User: The target is the MPN domain-containing protein from Deinococcus.

Target sequence: MILRIPEVLWKELWSHAFRDAPRECVGLLAGNGNLVQAVYPLINVAHDPTRQYFADPQRLVRAMKVMQSEGMELLGIYHSHPNGPSVPSMTDVRNAEYDVPYLILNLRDAEVGAYLLPSKEQVDVQVA

Starting nanobody, numbered sequentially like the target: QVQLQESGGGLVQAGGSLRLSCAASGNIFSIFINGWYRQAPGKERELVASITDDGSTNYADSVKGRFTISRDNAKNTVYLQMNSLKPEDTAVYYCAALSPDPDDTTRRRVKAKFYWGQGTQVTVSS

Structure prediction before any mutation:
């Protein structure tokens, strides 16, 4: 599986992650097939947002509705690790609810890893 | 190839101020995020402040209200104004720039590219 992200949206992911640091950011990737066409930044309302993420449910529902109205589907979920690493934590694995790639932006090393959860199978990402 | 050069570090009394500068040269058009990091002896490097293309800024909690990041695009220079300095702010400060680096279609590990300055020492005495 290869997830394709246009460079302009790729830059938006990093900008969101740096804006929220040292808090973890969270958001959605939407599009059709394997091509991301939109980024939906969400708000992290976790109790310990420097170490965890939990998307605000009202923002999540609103984003899903807009996505559907624009003829798009959920293609991925992203969050950041301000201090690394680029791999999912045990908490990330336990809390994964969607059958799409989970992208982890490692701000310390400027790397992105993408995984199916809970298996941790790595997903290929291409920036175009 | 981006080169970054810090200046403005030094020794200052607690409660004092310093202004760090980071001049950028080379292929600077690809930079879309600038930041300041610091590393105290025996500690990991941590992000202190960042500024994006649209001018949005962010700060570590430990420096909020005391430090200000800014950018002068005409001079290709990023600043960190540090006020109300504390001994715990003592560290080597590094400027950083982030640019796209999608260079490996075969590895599937997607990277942005950090460019780093050589660092400038800030020492805050009590």
């Amino acid at each position: 599986m290869i997830l394709r992200i246009p460079e302009v949206l790729w830059k938006e992911l990093w900008s969101h992650a740096f804006r929220d640091a040292p808090r973890e950011c969270v958001g959605l990737l939407a599009g059709n097939g394997n091509l991301v066409q939109a980024v939906y930044p969400l708000i992290n309302v976790a109790h310990d947002p420097t170490r965890q993420y939990f998307a605000d449910p009202q923002r999540l529902v609103r984003a899903m509705k807009v996505m559907q109205s624009e003829g798009m589907e959920l293609l991925g979920i992203y969050h950041s690790h301000p201090n690394g690493p680029s791999v999912p934590s045990m908490t990330d694995v336990r809390n994964a609810e969607y059958d799409v790639p989970y992208l982890i932006l490692n701000l310390r090393d400027a790397e992105v890893g993408a995984y199916l959860l809970p298996s941790k199978e790595q997903v290929d990402v291409q920036v175009a | 190839q981006v080169q970054l050069q810090e200046s403005g570090g030094g020794l200052v009394q607690a409660g004092g101020s310093l202004r760090l500068s980071c001049a950028a040269s080379g292929n600077i058009f690809s930079i879309f995020i600038n930041g300041w990091y610091r590393q105290a002896p025996g500690k990991e490097r941590e992000l202190v402040a960042s500024i994006t293309d649209d001018g949005s800024t962010n700060y570590a909690d430990s420096v909020k209200g005391r430090f200000t990041i800014s950018r002068d695009n005409a001079k290709n220079t990023v600043y960190l104004q540090m006020n109300s300095l504390k001994p715990e702010d003592t560290a080597v400060y590094y400027c950083a720039a982030l640019s796209p680096d999608p260079d490996d279609t075969t590895r599937r590990r997607v990277k942005a590219k950090f460019y780093w300055g050589q660092g400038t020492q800030v020492t805050v005495s009590s």

Advisor: Every structure and every effect on binding here is a computer prediction, not a measurement.

User: The first step is S50Y/V110Y. Binder S50 grazes target F18, while binder V110 rests against target W10 and V125 and forms a backbone hydrogen bond with target V112. Does this make a better or a worse binder?

Advisor: A worse one, by prediction, with no reliable pose to inspect. Either tyrosine may be too bulky for its site, so the starting nanobody remains the working design.

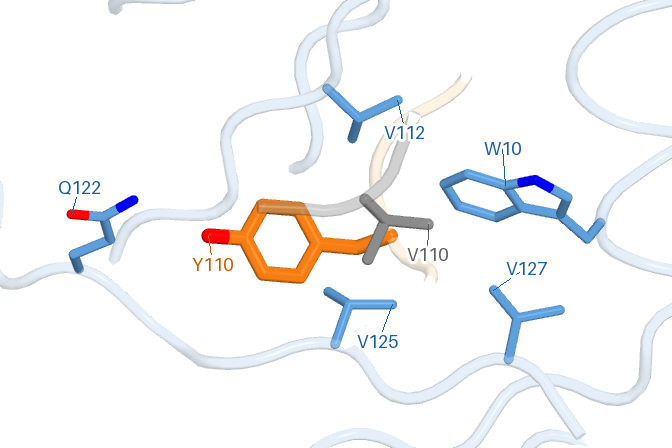
V110Y near target W10, V112 and V125, with the old side chain gray, the new one orange and target residues blue. Only one of the repeated predictions is pictured each time, with dashes for its possible hydrogen bonds; a bond that most other predictions lack is treated as absent in the text.

User: In CDR2, N58 hydrogen-bonds to the backbone of target F18 and A21 and touches R19, while Y59 brushes target A21 and P22. Is N58I/Y59F a stronger or a weaker candidate?

Advisor: Weaker, the predictions suggest, and its placement is uncertain. Branched isoleucine might fit poorly against the target backbone, though its effect can't be separated from that of Y59F.

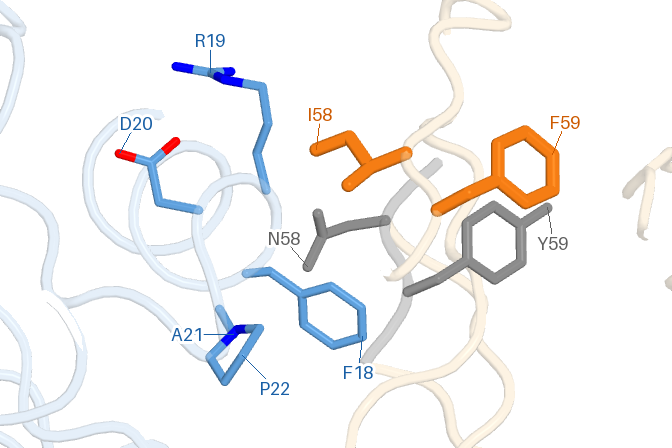
N58I/Y59F beside target F18, R19, A21 and P22.

User: F32 in CDR1 lies against K11 and W14 on a target helix. Would F32L strengthen the grip?

Advisor: No, predicted binding stays roughly where it was. Leucine keeps the contact with K11 but loses W14, and binder R109 gains packing against target E111. An aromatic ring seems dispensable here, but the mutation isn't kept.

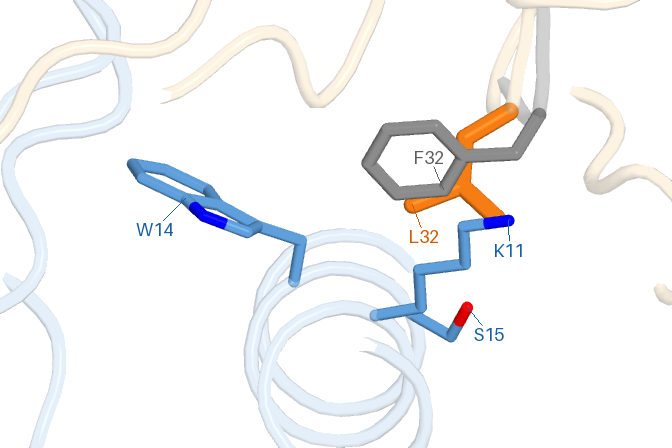
F32L with target K11, W14 and S15.

User: In CDR3, V110 meets target W10, V112 and V125, and F114 touches target F18, L107, D109 and A110. Is V110I/F114M worth pursuing?

Advisor: Yes, it is expected to bind better and becomes the working design. I110 retains the backbone bond to target V112 and packs against V112, V125 and V127. M114 keeps only target F18, while binder P100 picks up target W10. Isoleucine may fill the hydrophobic patch on the target's strands better than valine, without tyrosine's bulk, but neither mutation is tested alone.

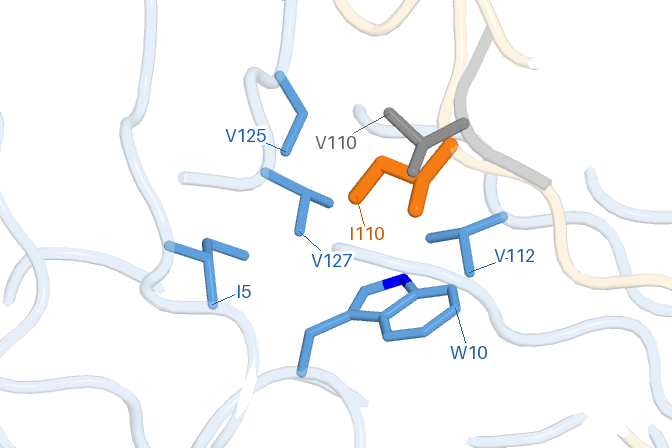
V110I among target W10, V112, V125 and V127.

User: Binder P100 now sits against target W10. In what direction, if any, would P100V move binding?

Advisor: In the prediction it stays put. Valine touches target E7 and K11 instead, while binder F32 loses target W10 and binder I110 loses its packing on target V112. These shifts may cancel out, and proline stays.

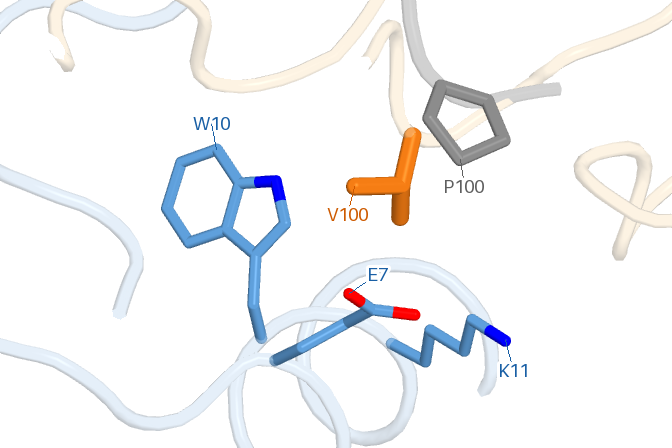
P100V next to target E7, W10 and K11.

User: Binder R108 skims target D124. Binder A112 nestles against target W10 and W14, with a backbone hydrogen bond to target A110. Briefly: R108Y/A112R and binding?

Advisor: The pair is predicted to impair it severely, and no trustworthy pose emerges. A long, charged arginine probably can't fit where alanine meets two tryptophans, although R108Y may contribute too.

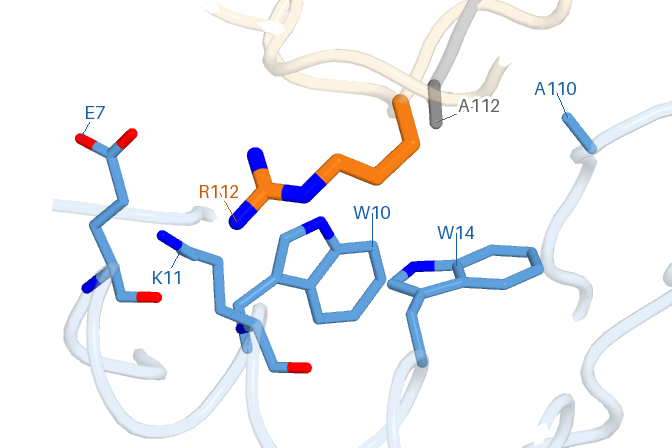
A112R with target W10, W14 and A110.

User: In CDR1, F32 contacts target W10, K11 and W14, and I33 contacts target W14 and F18. Does F32Y/I33L give a better or a worse binder?

Advisor: A far worse one, as computed. Y32 keeps its neighbors and adds a hydrogen bond to target E7, and binder D53 gains a salt bridge to target K11. However, L33 loses W14, and binder P100 and A112 both lose target W10. The new polar bonds apparently don't make up for looser packing on the tryptophans.

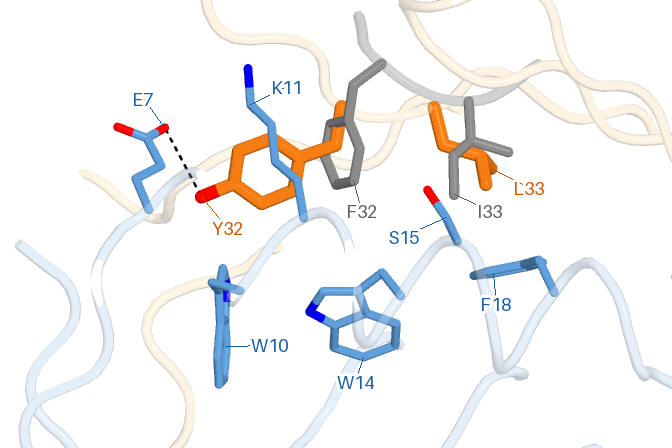
F32Y/I33L facing target E7, W10, K11, W14 and F18.

User: In CDR2, T52 touches target S15, and S56 only just reaches target R19. Would T52V/S56Y be a stronger or a weaker candidate?

Advisor: Much stronger, according to the prediction, so it is the new working design. Both new side chains pack against R19. In the framework, binder R45 gains a salt bridge to target D109 and a hydrogen bond to the backbone of target R108, and binder L47's backbone bonds to target N83. A few contacts go, including two with target W10. A tyrosine ring suits arginine's long, flat-ended side chain, which may explain some of the pair's gain.

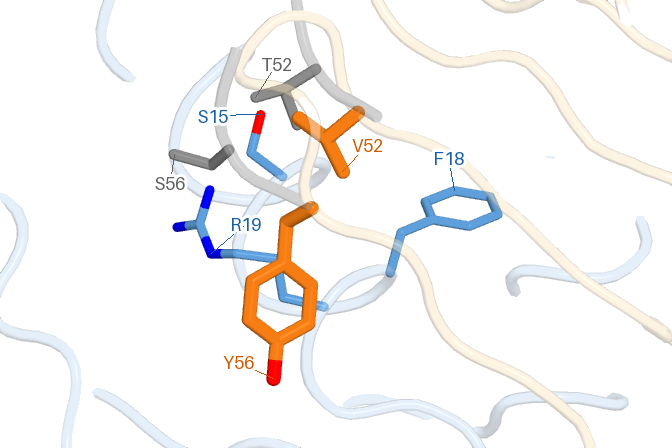
T52V/S56Y near target S15, F18 and R19.

User: Binder P100 now touches target E7 and K11 and makes a backbone hydrogen bond to W10. Binder R109 forms a salt bridge with target E111. Would P100W/R109H strengthen the grip?

Advisor: No, the modelled grip weakens sharply. W100 reaches target E7, W10 and V127, but H109 loses the salt bridge and merely grazes target V112. The recent hydrogen bonds from binder R45 and L47 also vanish. Losing the charge pair, or making room for tryptophan, could be responsible.

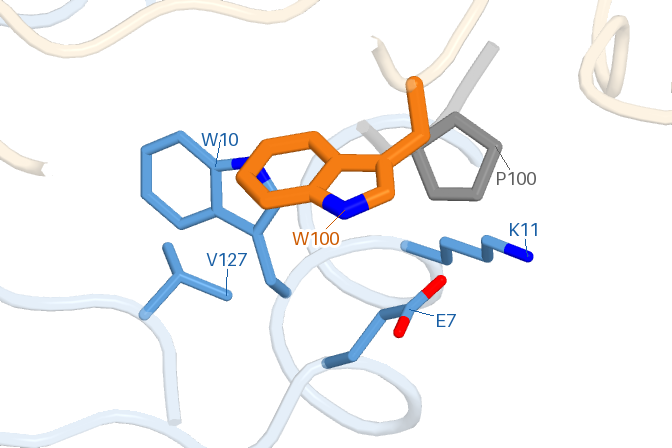
P100W with target E7, W10, K11 and V127.

User: Binder N58 now hydrogen-bonds to the backbone of target R19 and A21. Is N58A worth pursuing?

Advisor: Yes, it is predicted to bind better, and it joins the working design. Alanine makes only glancing contact with target F18, R19 and A21, and binder L98 loses target F18, so the contacts don't explain the gain. Perhaps this spot simply favors a small residue, which would also fit the earlier result with isoleucine.

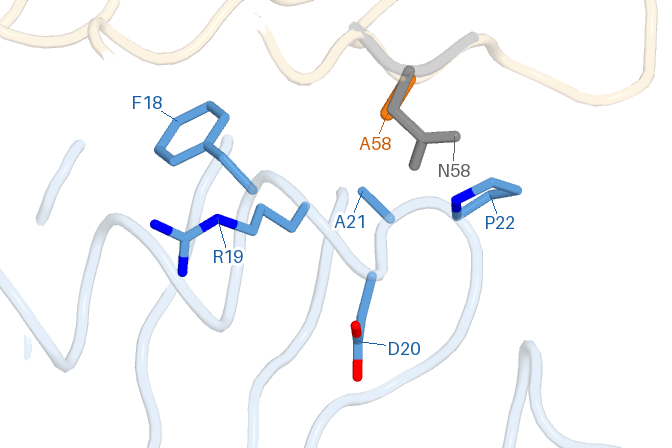
N58A beside target F18, R19 and A21.

User: T106 in CDR3 has no lasting contact with the target. Which way, if at all, would T106I move binding?

Advisor: Neither way, by prediction. Isoleucine reaches target I2, D124 and Q126, but this largely polar patch may offer little reward for a hydrophobic group. Threonine stays.

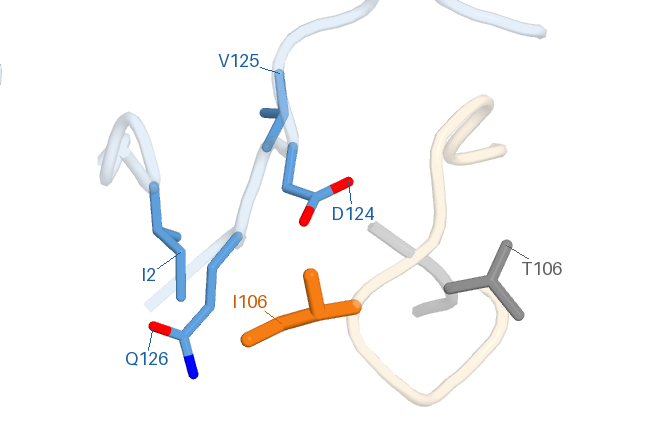
T106I near target I2, D124 and Q126.

User: Binder I33 leans on target W14 and F18, and binder Y56 on target R19. Briefly: I33G/Y56R and binding?

Advisor: Predicted binding suffers greatly. Glycine hardly reaches F18, and R56 still touches R19 but brings like charges together. Binder L47, V52 and L98 gain contacts, while F32, Y37 and R45 lose some. Both a hydrophobic gap and charge repulsion are plausible causes.

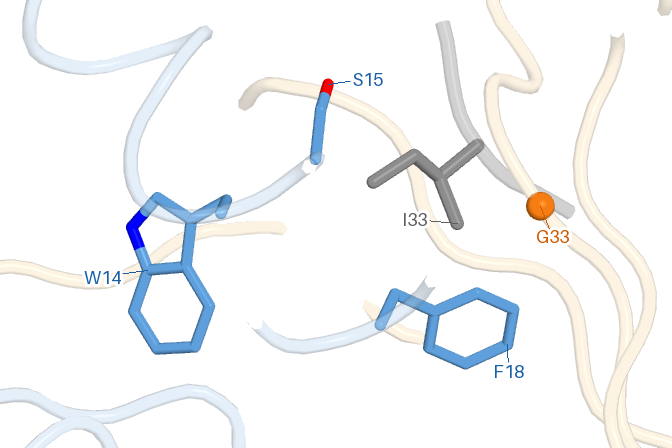
I33G facing target W14, S15 and F18.

User: L98 in CDR3 sits against target W14. Does L98D make the binder better or worse?

Advisor: Far worse in the prediction, with no dependable pose. This single mutation points squarely at position 98, where burying a carboxylate against an aromatic surface probably costs water contacts that nothing replaces.

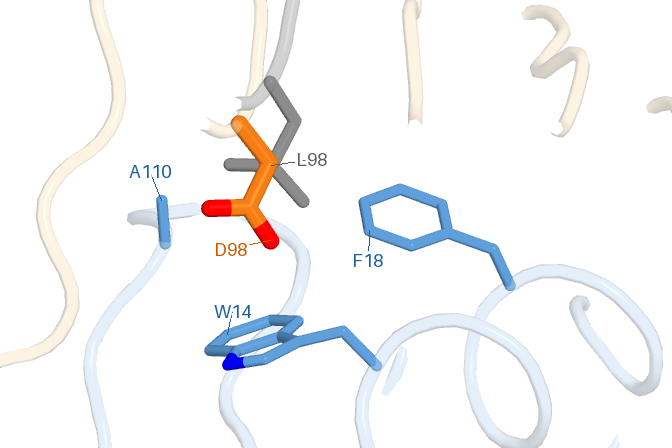
L98D with target W14, F18 and A110.

User: Binder Y59 only brushes target A21 and P22. Is Y59D a stronger or a weaker candidate?

Advisor: Neither, as it is computed to be about equivalent. Aspartate makes the same faint contacts, so this position probably lies at the margin, where a charge can stay in water. The working design keeps tyrosine.

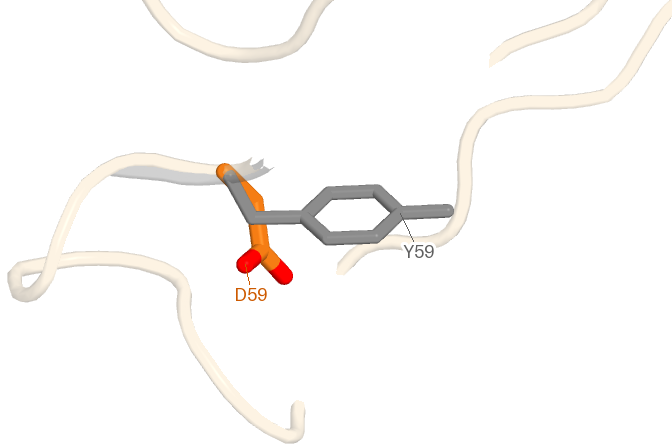
Y59D, with no target residue close enough to be drawn.

User: Binder I33 contacts target W14 and F18, while binder A58 sits lightly by target F18, R19 and A21. Would I33V/A58W tighten the grip?

Advisor: No, the expected grip is much weaker, and the complex can't be placed with confidence. Tryptophan may crowd a site that suits alanine, and valine may underfill the space at W14 and F18.

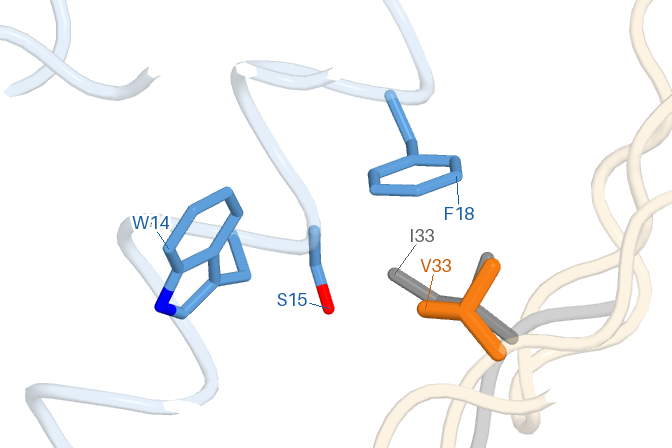
I33V next to target W14, S15 and F18.

User: Binder F32 rests on target K11 and W14, and binder I33 on target W14 and F18. Is F32Y/I33Y worth pursuing?

Advisor: No, it is predicted to bind far worse, again without a credible pose. Tyrosine may be too large at 33, though both variants carrying F32Y also change I33, so the causes stay entangled.

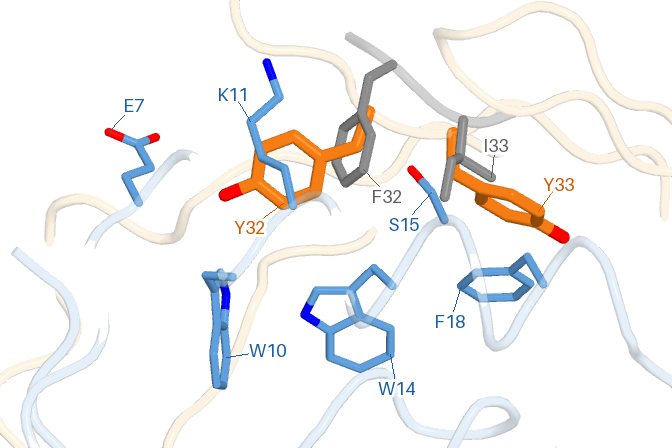
F32Y/I33Y facing target K11, W14 and F18.

User: Which design comes out best overall?

Advisor: The one carrying T52V/S56Y/N58A/V110I/F114M, whose predicted binding is far better than the starting nanobody's and whose interface is modelled with confidence.

Final sequence: QVQLQESGGGLVQAGGSLRLSCAASGNIFSIFINGWYRQAPGKERELVASIVDDGYTAYADSVKGRFTISRDNAKNTVYLQMNSLKPEDTAVYYCAALSPDPDDTTRRRIKAKMYWGQGTQVTVSS

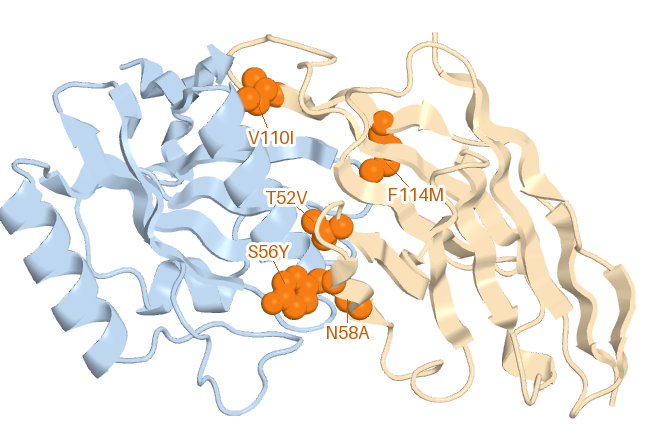
The whole final complex, with the target pale blue, the binder pale orange and side chains that differ from the start as orange spheres.

User: What does this target want from a binder?

Advisor: The predictions favor hydrophobic cover for the helix bearing target W10, W14 and F18, supplied by binder F32, I33, L98 and a small A112. Leucine is tolerated at 32, but every variant replacing I33 fares badly, always alongside another mutation.

They also favor CDR3 making backbone bonds from binder 110 and 112 to target V112 and A110, with isoleucine at 110, introduced together with M114. In CDR2 they prefer valine at 52 paired with tyrosine at 56 near target R19, and alanine at 58. Salt bridges complete the modelled interface, joining binder R109, E44, R45 and D54 to target E111, R108, D109 and R19, respectively.

The clearest thing to avoid is a negative charge at binder 98. Paired mutations also caution against bulky residues at 58, 110 and 112, and against a positive charge facing target R19. The changes tried at the marginal positions 59 and 106 bring no predicted gain.